# Fitting a nanobody to a putative transposase

How can a binder cover exposed aromatic and aliphatic side chains without stranding the charged groups beside them? This site on a putative transposase from Bacillales poses that problem: its helices mix tryptophan, leucine and methionine with acidic and basic residues, and an adjoining loop offers polar backbone groups.

Target sequence, possibly a single domain of the protein: MYGYKLLAECLWNQYRLKLNHKKSYRLCKALDILQPQRQKRFKHPRKLPENRVITGPNQLWQMDIKYGYVAGRDRHFFVLSIIDVFTRVIVGYYRGSSCEAKHVCQTLWRAISSHSKAQDELPVVRTDNGPQFVSHLFGDMCESWEITHERIPPRTPDLNAFIESFHSLLERDVFGKEEFSTFEEAYAAVDQYMDFYNNRRMHTSLRKMPPVKFSEWVMSLDDRSKFFWPRKNVK

Starting nanobody (VHH): QVQLAESGGGLVQPGGSLRLSCSASGGNVVFHNEGWYRQAPGKQRELVASIDVFDEDDTNYADSVKGRFTISRDNVEKRVYLEMNNLKPEDTAVYYCNAATIKRDYWGQGTQVTVSS

Predicted structure:
């Protein structure tokens, strides 16, 4: 016999309350909900990366957070970056002294609003398992907005290789080149580099074009299949 | 199912003040934008004020209410407020709470605000 049946007998014996076993069960369930401390919500299930062929912009975005350092404050700062796998364009970024799930959500919203309007399908967003990306807020947002969120398995950085490669450039070309005295200096350097990277930095892998120019050029072609990712090697 | 509920409407004299409140129930839906619209008799529904859910300083106001109305959000209680000061007869309308995801807008049933001597 389970606790709700004993509860029904106890209420009858002590308080002369008549409850059938179904009502006793419902009462025990309601009291548990009302009495205990707030129960911890289950985390959103992980969706593993699918094998995908990327045929154009705004199909797969990779996202990650990189730390910088402000020597004059002896404090780290954060850069969240979102890269389009097809064009290598940085479609959105955030920089600040903290990077919470709300900053990730805002940055992703702004990127989608700028790059994916009027489409029925939104980009798939791929991340690692960082605390912001496994948060209830970020998971609730992806569910609410019908965004497919893929999380890479542990120790598989090649599944997020495009954003990792960009952050290596950011480290080499910005963070490794100077010491920052203030957050304002660091943020300005990041902002200037994002504009330079997208609009002026030439990439041999992008036909010696910056990402934004490559994006315009590749979409003007009649046949883009040579630029699908992953590229196929023909025997 | 998401439901929005407004409160705080009523009758007030010109120059008076009211505070509207809106709450959401029915799940863990994440909005990017929340706001207030109003509709006077014989007119189309118009934006009064809006606020970015992720950046409370990112607000937008109709010209007719700037300096008199203030939108704000309580992130803990997940409520949005409209503080209405120096009310005028032309502010008389049904006020609707709005909240938006990328996919759709959600609307409350409306609360009447009447400014009359």

Every structure and binding effect here is computed, not measured. Numbering is sequential along each chain and follows no antibody scheme.

In the starting model, binder V30 in CDR1 rests on target L137, D140 and M141, and binder H32 meets target W109 and W145. From CDR2, F54 lies against target K102, C105, Q106 and W145, while binder D55 forms a salt bridge with target R110. CDR3 residues T101, I102 and K103 also reach target W145. Each step is built on, and compared with, the best design so far, called the current lead.

## CDR2 and the base of the interface

Step 1. What does D57S, which removes a negative charge from CDR2, do?

Prediction: The variant ranks higher and becomes the current lead. Neither aspartate nor serine keeps a steady contact with the target, so direct contacts do not explain the gain.

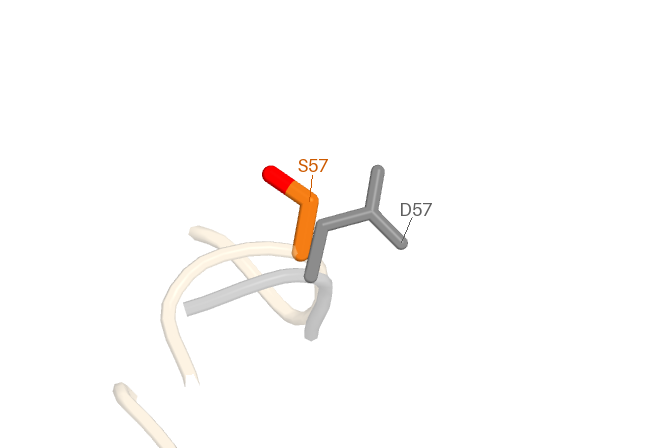
Binder D57S, with the old side chain gray and the new one orange; target residues, blue in other close-ups, are too distant to be drawn. In every panel, a dashed line is a polar contact in that particular model; only those that persist from model to model count as bonds in the text.

Step 2. How does the binder fare with F54P and D58E in CDR2?

Prediction: Predicted affinity falls sharply, and the current lead stays. Previously, F54 covers target K102, C105, Q106 and W145, and binder D58 pairs with target R110; the variant cannot be placed reliably. Proline removes a broad aromatic surface and constrains the backbone, which seems more disruptive than lengthening an acid, but the effects are not separated.

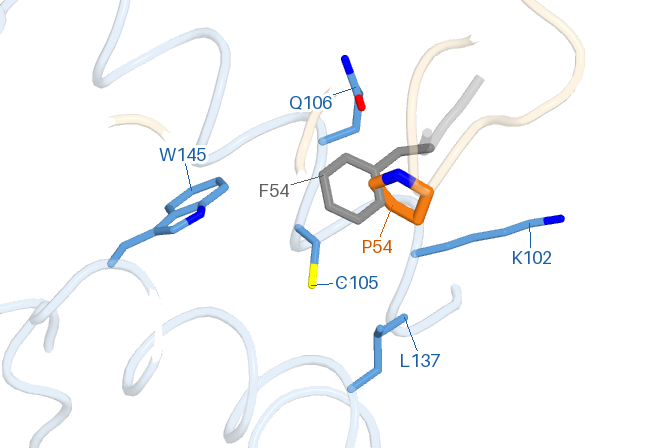
Binder F54P with target K102, C105, Q106, L137 and W145.

Step 3. What follows from lengthening two polar side chains, with D52E in CDR2 and T101Q in CDR3?

Prediction: Predicted binding is essentially unchanged, and neither is kept. Either acid at binder position 52 only grazes the target. Q101 retains threonine's contact with target W145 and adds hydrogen bonds to target S144, but binder K103 loses its packing on target W145 and E146. Gains and losses may cancel.

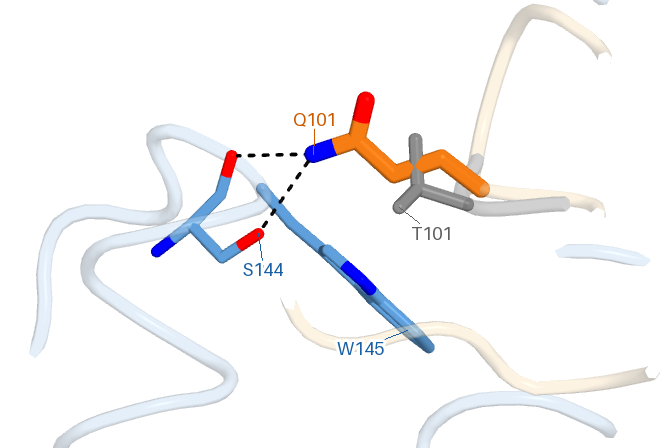
Binder T101Q with target S144 and W145.

## CDR1 and the target's helical face

Step 4. What happens when H32N exchanges a ring for a small amide?

Prediction: It comes out behind and is dropped. Like histidine, N32 touches target W109 and W145, though an amide probably covers their rings less well. Contacts also shift in CDR2, where D52 gains a hydrogen bond to target W109 and binder D58 loses its salt bridge to target R110.

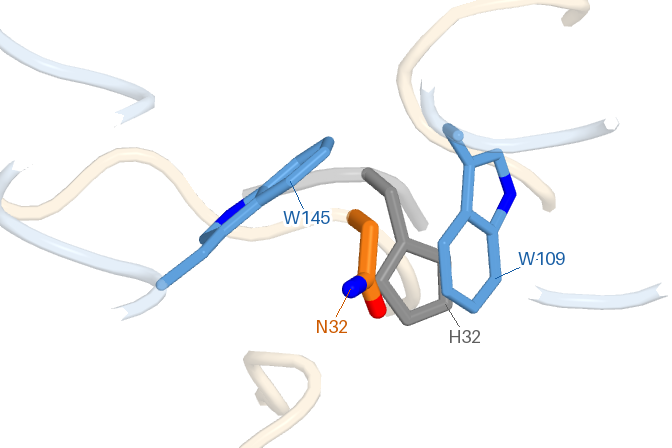
Binder H32N with target W109 and W145.

Step 5. What is the effect of combining H32Q with F54D?

Prediction: The modelled interface deteriorates greatly, and both are discarded. H32 and F54 each lay a ring against target W145 in the current lead, whereas the variant has no dependable binding position. Lost ring packing and a charge on a largely nonpolar patch are plausible causes, although neither substitution is tested alone.

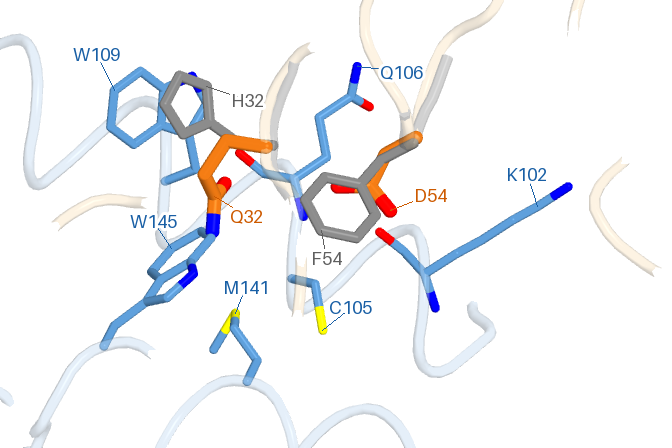
Binder F54D and H32Q, laid onto the earlier design's pose, with target K102, C105, Q106, W109, M141 and W145.

Step 6. Where does H32F, with its nonpolar ring, rank?

Prediction: Far lower, so histidine stays. H32 sits against target W109 and W145, but F32 makes no lasting target contact. An aromatic ring alone appears insufficient here, and histidine's polar atoms may help position the loop.

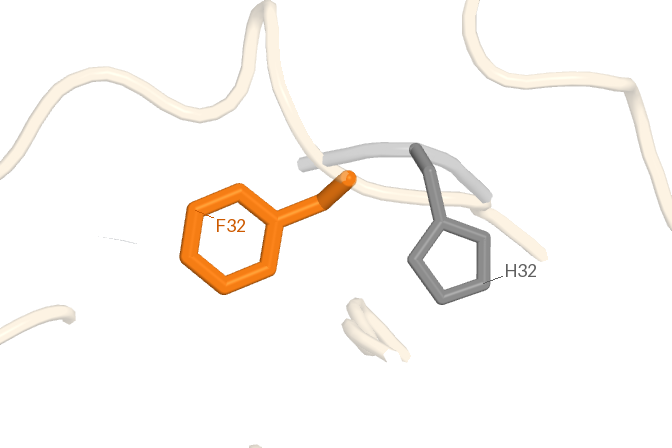
Binder H32F, with the old binder laid onto the new pose and no target residue near enough to draw.

Step 7. What does trimming a CDR1 side chain with N28A do?

Prediction: The ranking hardly moves, and N28 is retained. Asparagine rests on target R41 and D140, while alanine only brushes these and target S144. That packing seems to contribute little in this design.

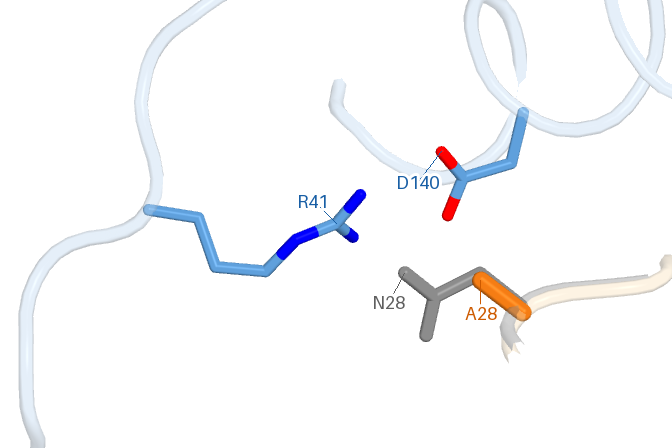
Binder N28A with target R41 and D140.

Step 8. How does adding a positive charge next door, with V29K, affect the design?

Prediction: Predicted affinity holds about level, and the substitution is not kept. Valine skims target S144; lysine settles against it, while binder K103 loses contact with target W145. The new charge finds no salt bridge, which may be why it adds nothing clear.

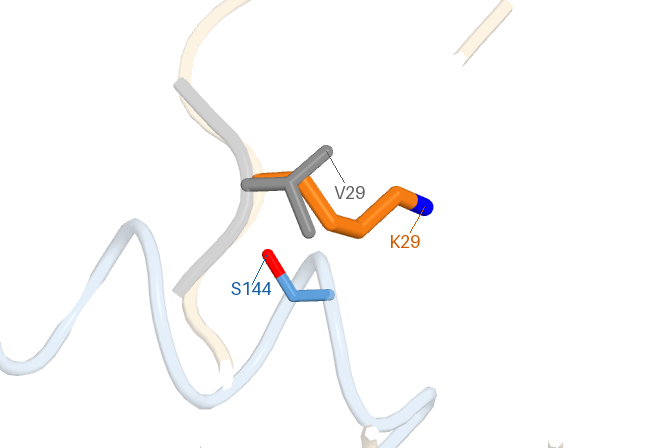
Binder V29K with target S144.

Step 9. What comes of pairing H32Y in CDR1 with T101I in CDR3?

Prediction: The pair roughly ties with the current lead, which stays. Y32 preserves histidine's contacts with target W109 and W145, and binder I101 preserves threonine's with W145. Binder D52 gains a hydrogen bond to target Q106 and a salt bridge to target R110, while binder K103 leaves target W145 and E146. The contrast with phenylalanine suggests a role for tyrosine's hydroxyl, though T101I complicates the comparison.

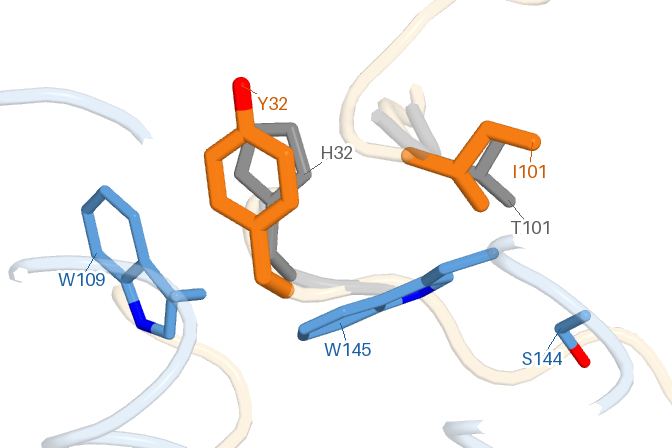
Binder H32Y and T101I with target W109, S144 and W145.

## CDR3 and the nonpolar patch

Step 10. What results from D55L in CDR2 together with T101V and I102Y in CDR3?

Prediction: Predicted binding is strongly reduced, and none is carried forward. Binder I102 nestles among target W109, I112, L122 and W145. Tyrosine keeps I112 and L122 and hydrogen bonds to the backbone of target K117, but loses both tryptophans. Binder position 101 also trades target W145 for S144, while binder L55 leans on target R110. Withdrawal from the tryptophans is a likely cost, though no single substitution can be blamed.

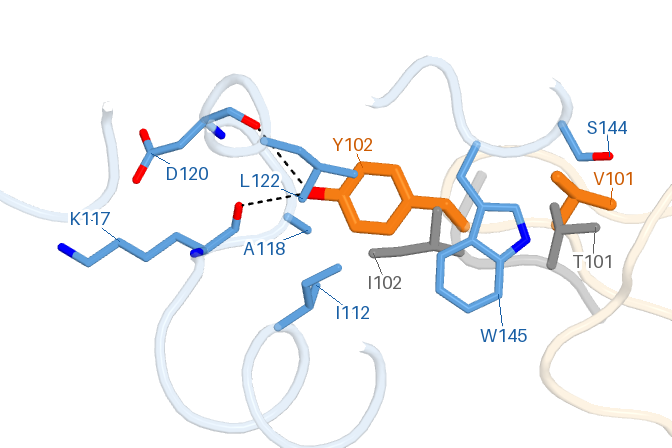
Binder I102Y and T101V with target I112, K117, L122, S144 and W145 among the residues drawn.

Step 11. What results from D55N in CDR2 together with I102P in CDR3?

Prediction: Predicted affinity rises, and both join D57S in the current lead. Binder N55, like the aspartate just before it, only grazes target Q106 and R110. Binder P102 holds target W109 and W145 while giving up I112 and L122, and binder K103 exchanges contact with target W145 for a hydrogen bond to the backbone of target D120. Proline may stiffen CDR3 in a useful shape, but this step does not isolate it.

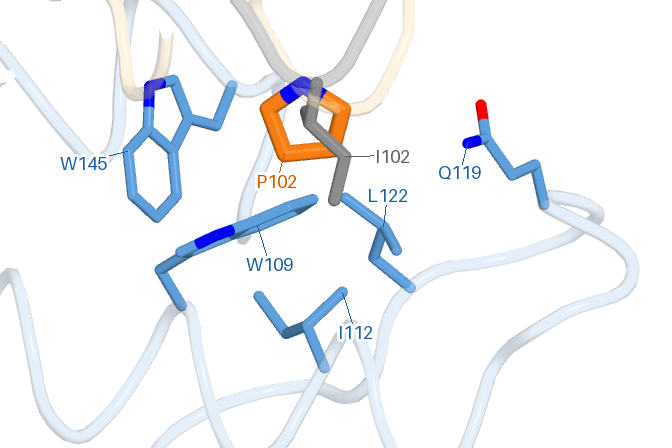
Binder I102P with target W109, I112, Q119, L122 and W145.

## The target's tryptophans and adjoining loop

Step 12. How does a larger ring, introduced by H32W, compare?

Prediction: It ranks lower and is set aside. W32 touches target W109 and W145 just as histidine does, so the contacts leave the loss unexplained. The bulkier ring may fit less comfortably.

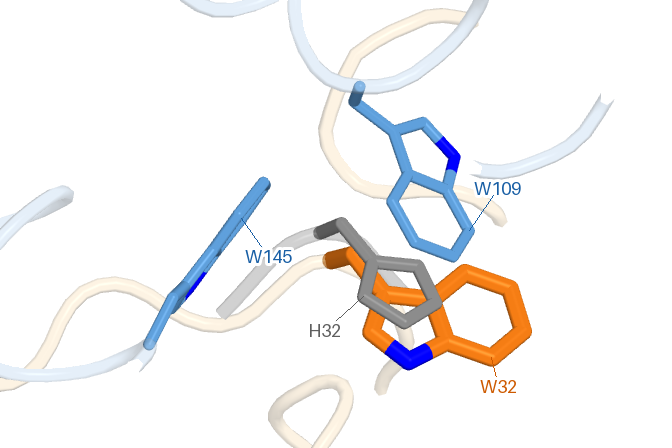
Binder H32W with target W109 and W145.

Step 13. What happens if N55D restores the CDR2 acid while K103R alters CDR3?

Prediction: There is no clear change in predicted binding, and the current lead stands. Binder position 55 remains marginal. R103 keeps lysine's contact with target L122 and forms a salt bridge with target E146, but loses the hydrogen bond to the backbone of target D120. One polar interaction may simply replace another.

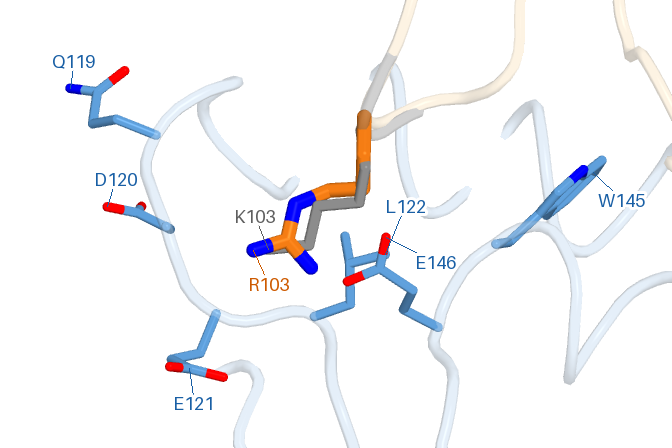
Binder K103R with target Q119, D120, E121, L122, W145 and E146.

Step 14. What do H32Y, T101I and K103R do together?

Prediction: The combination comes out ahead and becomes the current lead. Binder Y32 and I101 maintain their predecessors' tryptophan contacts. Where lysine has its hydrogen bond to target D120, R103 bonds to target S116 and the backbones of K117, A118 and D120, and lies against target A118 and L122. Binder N28 gains hydrogen bonds to target D140 and S144, while binder R104 loses a salt bridge to target E146.

Arginine can donate hydrogen bonds in several directions, which suits a loop's exposed carbonyls. Yet all these substitutions appear in earlier ties, so the benefit seems to depend on context and cannot be assigned to one.

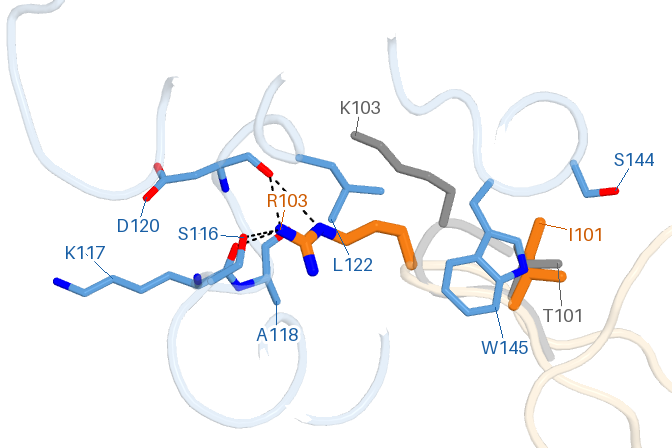
Binder K103R and T101I with target S116, K117, A118, D120, L122, S144 and W145.

Step 15. What do V29T, V30K and Y32I, all in CDR1, do together?

Prediction: The variant falls far behind, leaving the current lead in place. T29, like valine, just skims target S144. Binder K30 keeps the backbone hydrogen bonds to target S144 and W145 but loses valine's packing on target L137 and D140. Binder I32 still reaches both tryptophans and adds target Q106 and M141, while binder N28 loses its hydrogen bonds. A charge beside target M141 and the loss of the tyrosine ring could each contribute.

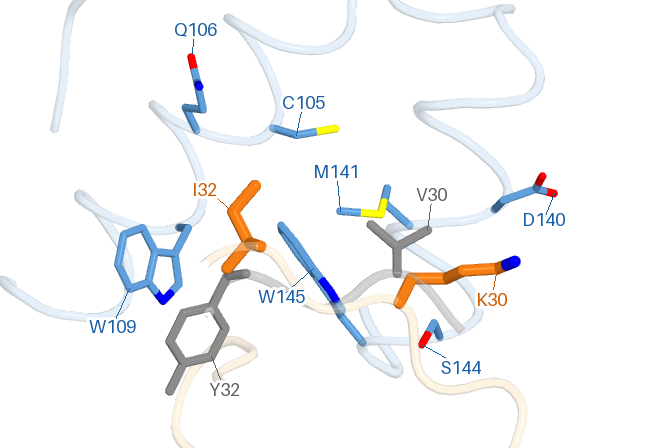
Binder V30K and Y32I with target C105, Q106, W109, D140, M141, S144 and W145.

## The whole interface

The best design is that of step 14, carrying H32Y, D55N, D57S, T101I, I102P and K103R. It ranks far above the start, and its interface is predicted with confidence.

Final sequence: QVQLAESGGGLVQPGGSLRLSCSASGGNVVFYNEGWYRQAPGKQRELVASIDVFNESDTNYADSVKGRFTISRDNVEKRVYLEMNNLKPEDTAVYYCNAAIPRRDYWGQGTQVTVSS

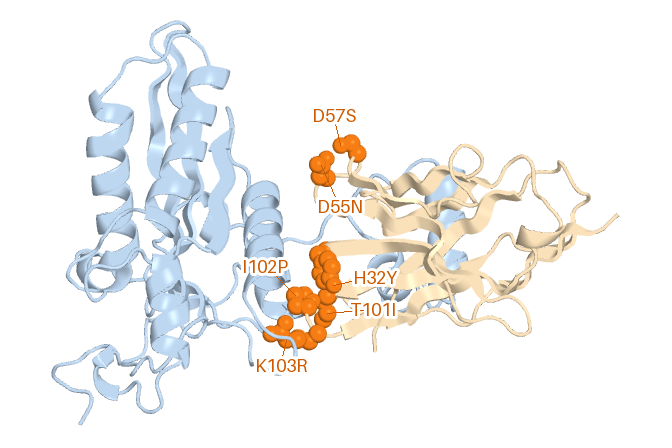
The final complex, with the target pale blue, the binder pale orange and side chains that differ from the start as orange spheres.

The predictions favor a binder that covers target W109 and W145, here using Y32, F54, I101 and P102, with a small nonpolar V30 against target L137 and M141. At binder position 32 they prefer a moderately sized ring with a polar group: histidine, or tyrosine alongside I101. At binder position 102, the favored designs carry isoleucine or proline against both tryptophans.

Around this core, the best model places binder D52 and D58 against target R110, binder N28 against target D140, and binder R103 along the target loop from S116 to L122. Serine is favored over aspartate at binder position 57, despite making no steady contact.

The predictions disfavor asparagine, phenylalanine and tryptophan at binder position 32. Less certainly, because these changes come in combinations, they also argue against replacing F54 with proline or aspartate, putting lysine at position 30, and putting tyrosine at position 102.